# Antibody Fv variants against a cold shock domain-containing protein

The target is a cold shock domain-containing protein from Gammaproteobacteria.

Target sequence: MEDPEYYKGIINTYNHLKGFGFIRREKGKDVFFFFEDFIERNANITIGDTVKFIIEKKPKGPRAFKIEVVSGIDQH

Starting Fv, with VH and VL each numbered sequentially: VH: QVQLVQSGAEVKKPGSSVKVSCKASGYTSSFNNAHWVRQAPGQGLEWIGVINVNTGLTAYNQKFKGRATITADKSTSTAYMELSSLRSEDTAVYYCARPLIRYSEYSESFVVWGQGTLVTVSS VL: QIQLTQSPSSLSASVGDRVTITCSASSSVTYIYWYQQKPGKAPKAWIYKTSYLESGVPSRFSGSGSGTDYTLTISSLQPEDFATYYCQQDENDIYTFGGGTKVEIK

The two are predicted to dock like this:
């Protein structure tokens, strides 16, 4: 069974009043997200965090979903 | 499509308060800033403030800080604006407005407007 | 809060005229947004991010500017363009509107 198509990126911008931001990828354009697109309810959204996510194409453009902060401490 | 339906016209005495409601329908995104803008007869547009209906965070025009209170009920998709200590110069049409977001690029223009609520303050 | 001053406050023009409306900010802003309003109706979003036309806005409309000085231009005025135009800014999540420019039939 193939792995789900997940992307990695860094939270590039986030506006707390508006509740949305953009994830910067190594390749491709930044990807839009809403604060509720995080798997964790009430996630603390911090610019610079590394995240993994899926991308869905929407009529208004691509949007990140199922966003999850990737731990900086992966126990090898 | 998103539609904004506001509560009906009100006639108020000076010194009282008014609370105007704005119900959104057809909106499926959890991101939702609701703005309030007023227009006195024959005058220009005046921004009152904004709420993020999901977090409750607000920002106000300094002119209305202390008199305006913007709230929201997420379960009913309804935003409210209460203006206290009413004066005759508060007579205006009060609009709610919401931006729609393009995911591939940011846009904050007020694309969706309610029908407006006339508030008349007279003795 | 950033104040926006529109000029002129009103103007009279004929069909076919080139019309220019200015919007000056009290301090630098990143973008200006424009709205069209006809009597008895709510404003309509017209130009976003200074120069981008909203869907359905005719190509005779254009927006430009940067810093504190912005313009809306109508290259050849049409009967349906007679309205009041407002500029708006949202720097630091505080929104202000210009005083409006009424475009009337000469």
């Amino acid at each position: 069974m193939e792995d789900p198509e997940y992307y990695k990126g860094i939270i590039n911008t986030y506006n707390h009043l508006k509740g949305f931001g953009f994830i910067r990828r190594e390749k491709g354009k930044d990807v839009f997200f809403f604060f509720e697109d995080f798997i964790e309810r009430n996630a603390n959204i911090t610019i610079g965090d590394t995240v993994k996510f899926i991308i869905e194409k929407k009529p208004k453009g691509p949007r990140a979903f199922k966003i999850e902060v990737v731990s900086g401490i992966d126990q090898h | 499509q998103v539609q904004l339906v506001q509560s009906g016209a009100e006639v108020k005495k000076p010194g009282s308060s008014v609370k105007v409601s704005c119900k959104a329908s057809g909106y499926t995104s959890s991101f939702n800033n609701a703005h309030w803008v007023r227009q006195a007869p024959g005058q220009g547009l005046e921004w009152i403030g904004v709420i993020n209906v999901n977090t409750g965070l607000t920002a106000y025009n300094q002119k209305f800080k202390g008199r305006a209170t913007i709230t929201a009920d997420k379960s009913t998709s309804t935003a409210y604006m209460e203006l206290s200590s009413l004066r005759s110069e508060d007579t205006a049409v009060y609009y709610c407005a919401r931006p729609l977001i393009r995911y591939s690029e940011y846009s904050e223009s007020f694309v969706v407007w309610g029908q407006g609520t006339l508030v008349t303050v007279s003795s | 809060q950033i104040q926006l001053t529109q000029s002129p406050s009103s103007l009279s023009a004929s069909v076919g005229d080139r019309v220019t409306i200015t919007c000056s900010a009290s301090s630098s802003v990143t973008y200006i947004y424009w709205y069209q309003q006809k009597p008895g109706k709510a404003p309509k979003a017209w130009i976003y991010k200074t120069s981008y036309l909203e869907s359905g806005v005719p190509s005779r409309f254009s927006g430009s500017g940067s810093g504190t000085d912005y313009t809306l231009t109508i290259s050849s005025l049409q009967p349906e363009d007679f309205a009041t135009y407002y500029c708006q800014q949202d720097e630091n999540d505080i929104y202000t509107f210009g005083g409006g420019t009424k475009v009337e039939i000469k």

All structures and binding effects described here are computed rather than measured.

## Trial 1: VH F31M/L57A

The F31M/L57A variant is predicted to bind more weakly than the starting design, our first running best. Before the edits, VH F31 in CDR-H1 rests against target K18, G19 and F34, and VH L57 in CDR-H2 against target H16 and L17. Losing a ring and shortening the leucine plausibly removes packing, but the variant has no reliable pose to confirm it.

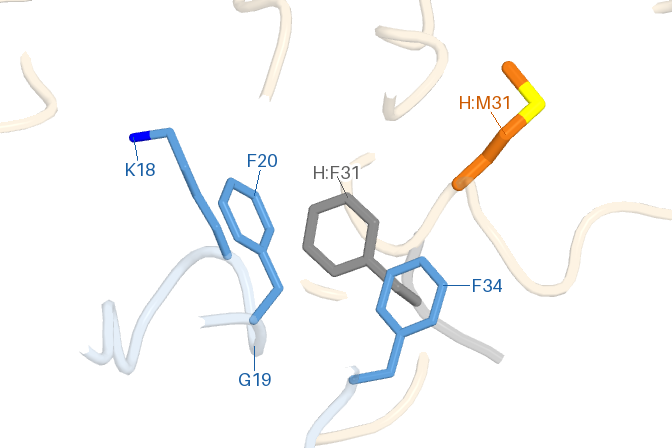
VH F31M overlaid on the earlier pose near target K18, G19, F20 and F34, with the old side chain gray, the new one orange and target residues blue. The close-ups each come from a single predicted structure, whose polar contacts are dashed; the text follows the consensus of the predictions, so the two can differ.

## Trial 2: VH S29F/S30T

With S29F/S30T, the binder is predicted to rank below the running best. In CDR-H1, VH S29 grazes target F34 and E36, and VH S30 hydrogen-bonds to E36. Threonine keeps a hydroxyl, but both edits add bulk that may disturb the loop. The new contacts are too uncertain to read.

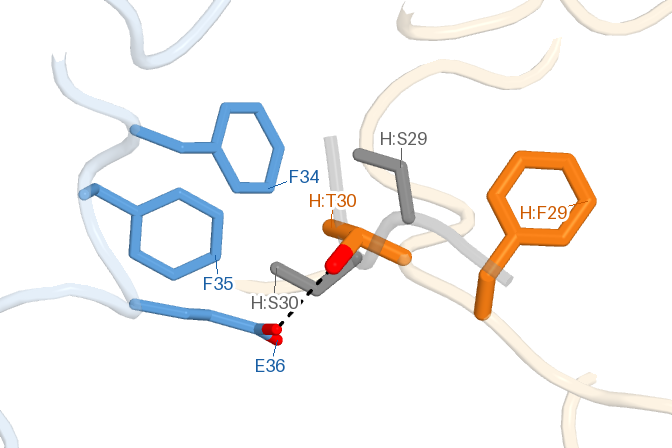
VH S29F/S30T beside target F34, F35 and E36.

## Trial 3: VH F31L/S104A

Predicted binding after F31L/S104A remains comparable, so the running best stays. VH L31 loses the contacts of the phenylalanine ring. Meanwhile VH A104 in CDR-H3 meets target G61, where serine had no lasting partner, and VH N32 settles against target F35. The gains may offset the loss.

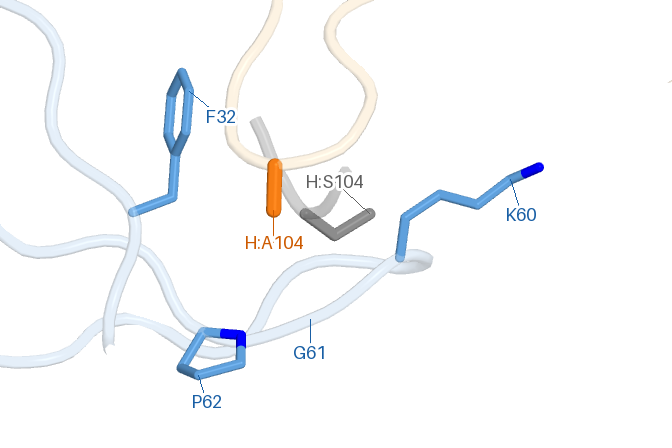
VH S104A near target F32, K60, G61 and P62, with the old binder overlaid on the new pose.

## Trial 4: VH F31L/L57I

F31L/L57I in the binder weakens predicted binding. Both edits keep hydrophobic character but reshape side chains that lay against target H16 to G19 and F34, and no dependable pose emerges. F31L is tolerated in trial 3, so either the branching of VH I57 fits poorly or S104A compensates there.

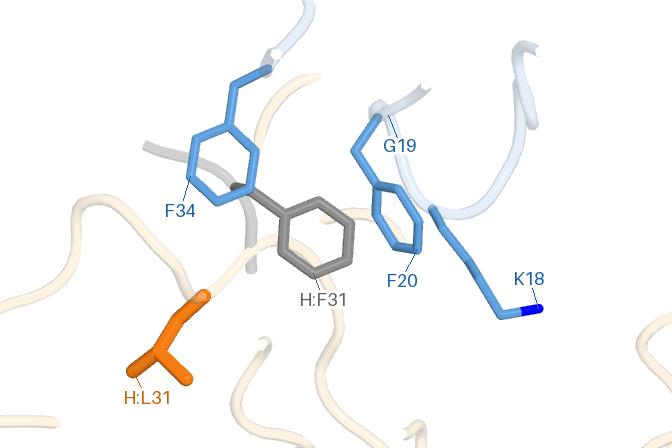
VH F31L overlaid on the earlier pose near target K18, G19, F20 and F34.

## Trial 5: VH R102W/E108K

The R102W/E108K variant, set against the running best, is predicted to be a far weaker binder. Neither original CDR-H3 residue holds a steady target contact, and the variant cannot be placed reliably, so contacts do not explain the drop. An altered loop shape or repulsion between VH K108 and target K18 is possible.

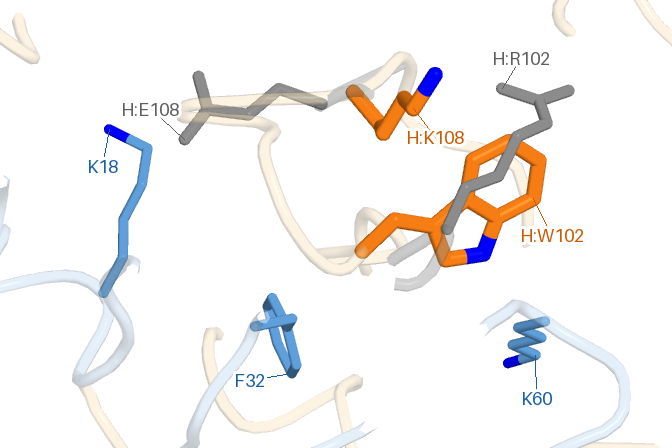
VH R102W/E108K overlaid on the earlier pose near target K18, F32 and K60.

## Trial 6: VH T55N/Y103G

Now T55N/Y103G versus the running best: the variant is predicted to bind tighter. In CDR-H2, VH N55 hydrogen-bonds to the backbone of target H16, where threonine had no stable contact. In CDR-H3, VH Y103 only brushed target K58 and R63, whereas the glycine backbone hydrogen-bonds to R63.

VH S104 also gains packing against target F32 and K58, and VH N32 against target F35. Removing the ring may let CDR-H3 approach more closely, though either edit could supply the benefit. Both are carried forward.

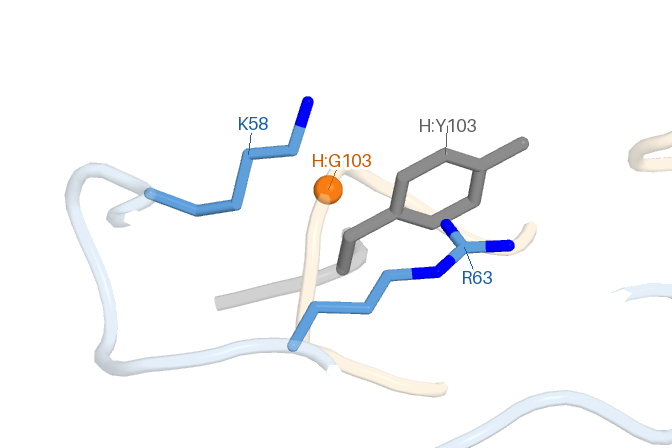
VH Y103G near target K58 and R63, with the old binder overlaid on the new pose.

## Trial 7: VH Y27R/E108W

With Y27R/E108W, the binder is expected to rank alongside the running best, and neither edit is kept. VH R27 loses the tyrosine's faint contact with target E36. In the running best, VH E108 now forms a salt bridge with target K18. Tryptophan gives that up but lies against target K18 and F20, and VH Y106 reaches target F32. Added packing may balance the lost charge pair.

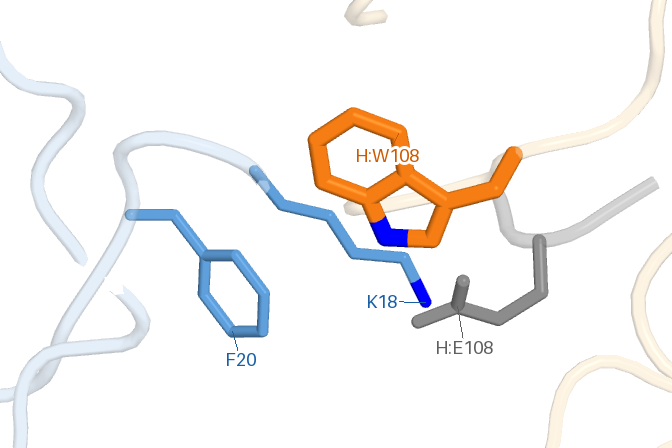
VH E108W beside target K18 and F20.

## Trial 8: VH I101V/S104A

Computed binding after I101V/S104A is about the same, leaving the running best in place. In CDR-H3, VH V101 covers target F32 and F34 as isoleucine does. VH A104 loses the serine's hydrogen bond to the target G61 backbone but stays against target F32, K58, G61 and R63. Small size may matter more here than the hydroxyl.

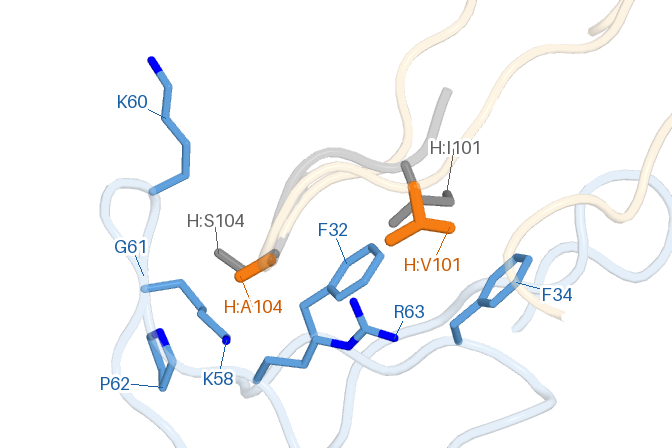
VH I101V/S104A among target F32, F34, K58, G61 and R63.

## Trial 9: VH N55Q/Y106E

N55Q/Y106E greatly weakens predicted binding. The longer VH Q55 loses the hydrogen bond to the target H16 backbone. VH Y106 lay against target K18 and F20, but glutamate keeps only F20, and the salt bridge from VH E108 to target K18 also disappears. A misplaced amide, a charge replacing an aromatic ring, or both could be responsible.

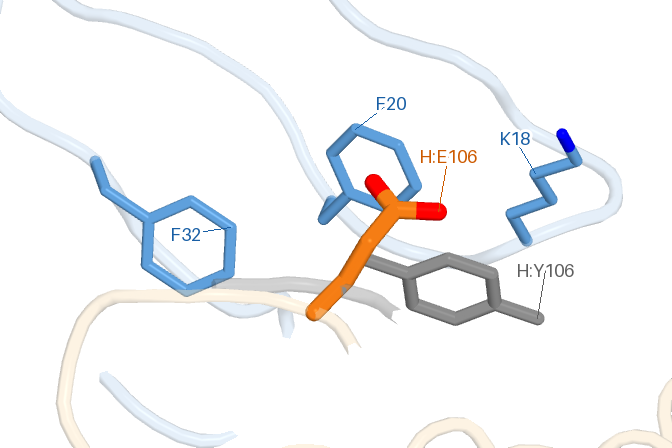
VH Y106E beside target K18, F20 and F32.

## Trial 10: VH S30Y/N55D

Set against the running best, S30Y/N55D is a far weaker binder in the prediction. VH S30 only skims target F34 here, and tyrosine needs much more room. VH D55 lacks the amide donor that asparagine probably offers the target H16 backbone. Without a trustworthy pose, both explanations remain inferences.

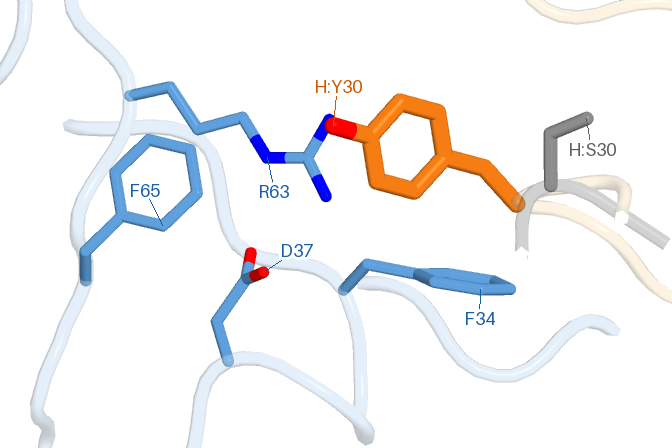
VH S30Y overlaid on the earlier pose near target F34, D37, R63 and F65.

## Trial 11: VH N33E/L57E

Compare N33E/L57E with the running best: the variant is predicted to bind far more weakly. VH N33 in CDR-H1 hydrogen-bonds to the target L17 backbone, and VH L57 covers target H16 and L17. The variant's placement is unresolved, but burying carboxylates beside a leucine and its backbone would probably be costly.

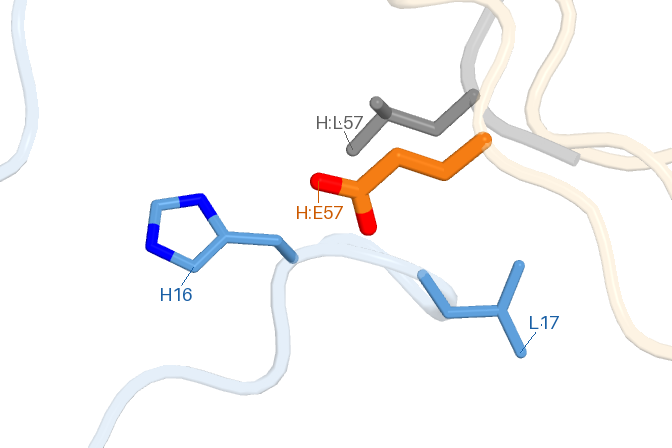
VH L57E beside target H16 and L17.

## Trial 12: VH N32D/Y106F

With N32D/Y106F, the binder falls below the running best in predicted binding. VH N32 in CDR-H1 hydrogen-bonds to the target K18 backbone and lies against target F34 and F35, while aspartate merely grazes F34. VH F106 leaves target K18 and F20 for target F32 and a backbone hydrogen bond to target K60. VH S30 gains a hydrogen bond to target E36, but the new contacts apparently do not repay the losses.

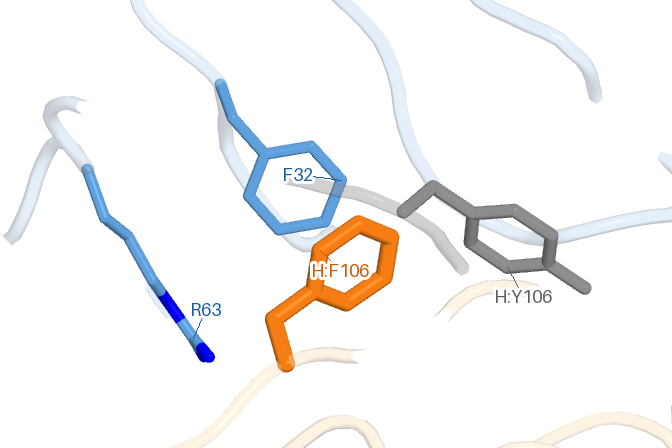
VH Y106F near target F32 and R63, with the old binder overlaid on the new pose.

## Trial 13: VH I101V/E108S

Predicted binding after I101V/E108S improves, and both edits join the running best. VH V101 keeps its contacts with target F32 and F34. VH S108 gives up the salt bridge and scarcely reaches target K18, and VH E105 stops packing against target K60. These contacts do not explain the gain. The even result in trial 8 points toward E108S, but neither edit is tested alone.

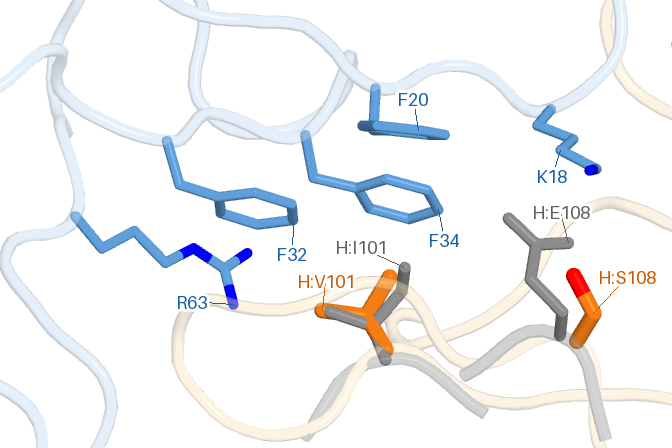
VH I101V/E108S among target K18, F20, F32, F34 and R63.

## Trial 14: VH N32F/F110L

N32F/F110L strengthens predicted binding, and the variant becomes the running best. VH F32 meets target F34 and F35 as asparagine does, but with a ring that plausibly suits those aromatic neighbours better. VH position 110 in CDR-H3 has no persistent target contact either way, though an indirect contribution is possible.

Elsewhere, hydrogen bonds form from VH S30 to target E36 and from framework VH K74 to target N42. VH L57 loses contact with target L17, and VH Y106 with target F34.

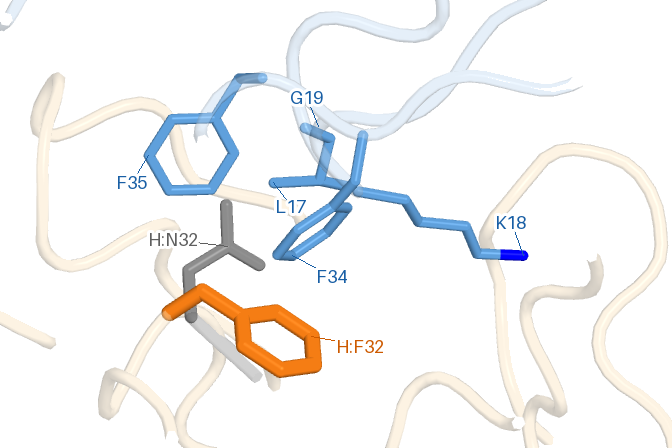
VH N32F beside target L17, K18, G19, F34 and F35.

## Trial 15: VH F32V/N33S

The F32V/N33S variant, set against the running best, is predicted to be a weaker binder and is not kept. VH V32 still touches target F34 and F35, but has less surface to offer. The shorter VH S33 loses the hydrogen bond to the target L17 backbone, and VH S30 loses its bond to target E36. Either edit could account for the decline.

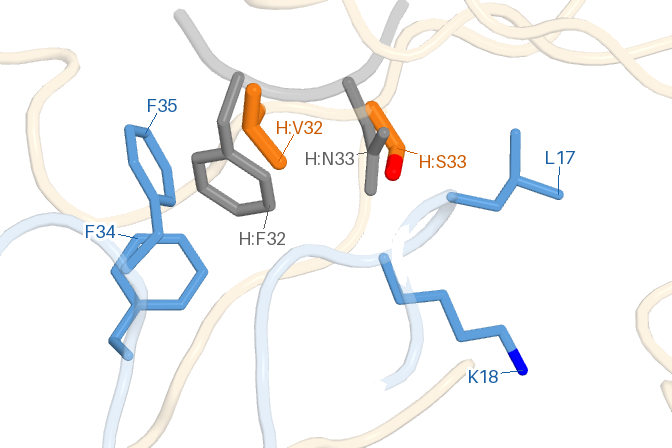
VH F32V/N33S beside target L17, K18, F34 and F35.

## The overall best: VH N32F/T55N/I101V/Y103G/E108S/F110L

The trial 14 variant ranks highest, with predicted binding far better than the start and a confidently modelled interface. VL is unchanged.

Its sequence: VH: QVQLVQSGAEVKKPGSSVKVSCKASGYTSSFFNAHWVRQAPGQGLEWIGVINVNNGLTAYNQKFKGRATITADKSTSTAYMELSSLRSEDTAVYYCARPLVRGSEYSSSLVVWGQGTLVTVSS VL: QIQLTQSPSSLSASVGDRVTITCSASSSVTYIYWYQQKPGKAPKAWIYKTSYLESGVPSRFSGSGSGTDYTLTISSLQPEDFATYYCQQDENDIYTFGGGTKVEIK

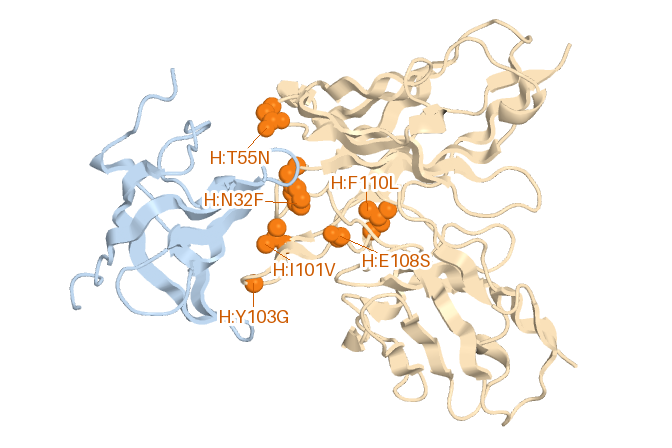
The whole final complex, with the target pale blue, the binder pale orange and side chains that differ from the start as orange spheres.

## What this target wants from a binder

Because the edits come in pairs, preferences at single positions are inferences. Along the backbone of target H16 and L17, the predictions favor neutral hydrogen-bonding side chains, supplied by VH N33, N52 and N55, with hydrophobic VH V50 and L57 alongside. Nearby, acidic VL D90 and D93 pair with target K18, and VL D93 also bonds to target N15.

On the target's phenylalanines, the predictions favor mostly aromatic or aliphatic cover: VH F32 against target F34 and F35, VH V101 against target F32 and F34, and VH Y106 against target F20. Near target K58 to R63, they favor small residues at VH 103 and 104, with VH E105 pairing with target K60. A small hydroxyl side chain at VH 30 reaches target E36, while VH 108 needs no salt bridge.

The predictions disfavor variants that bring acids to VH 32, 33, 55, 57 or 106, even though the site carries several basic residues. They also disfavor those that enlarge VH S30, replace VH L57, change the reach of VH N33 or N55, or combine VH R102W with E108K.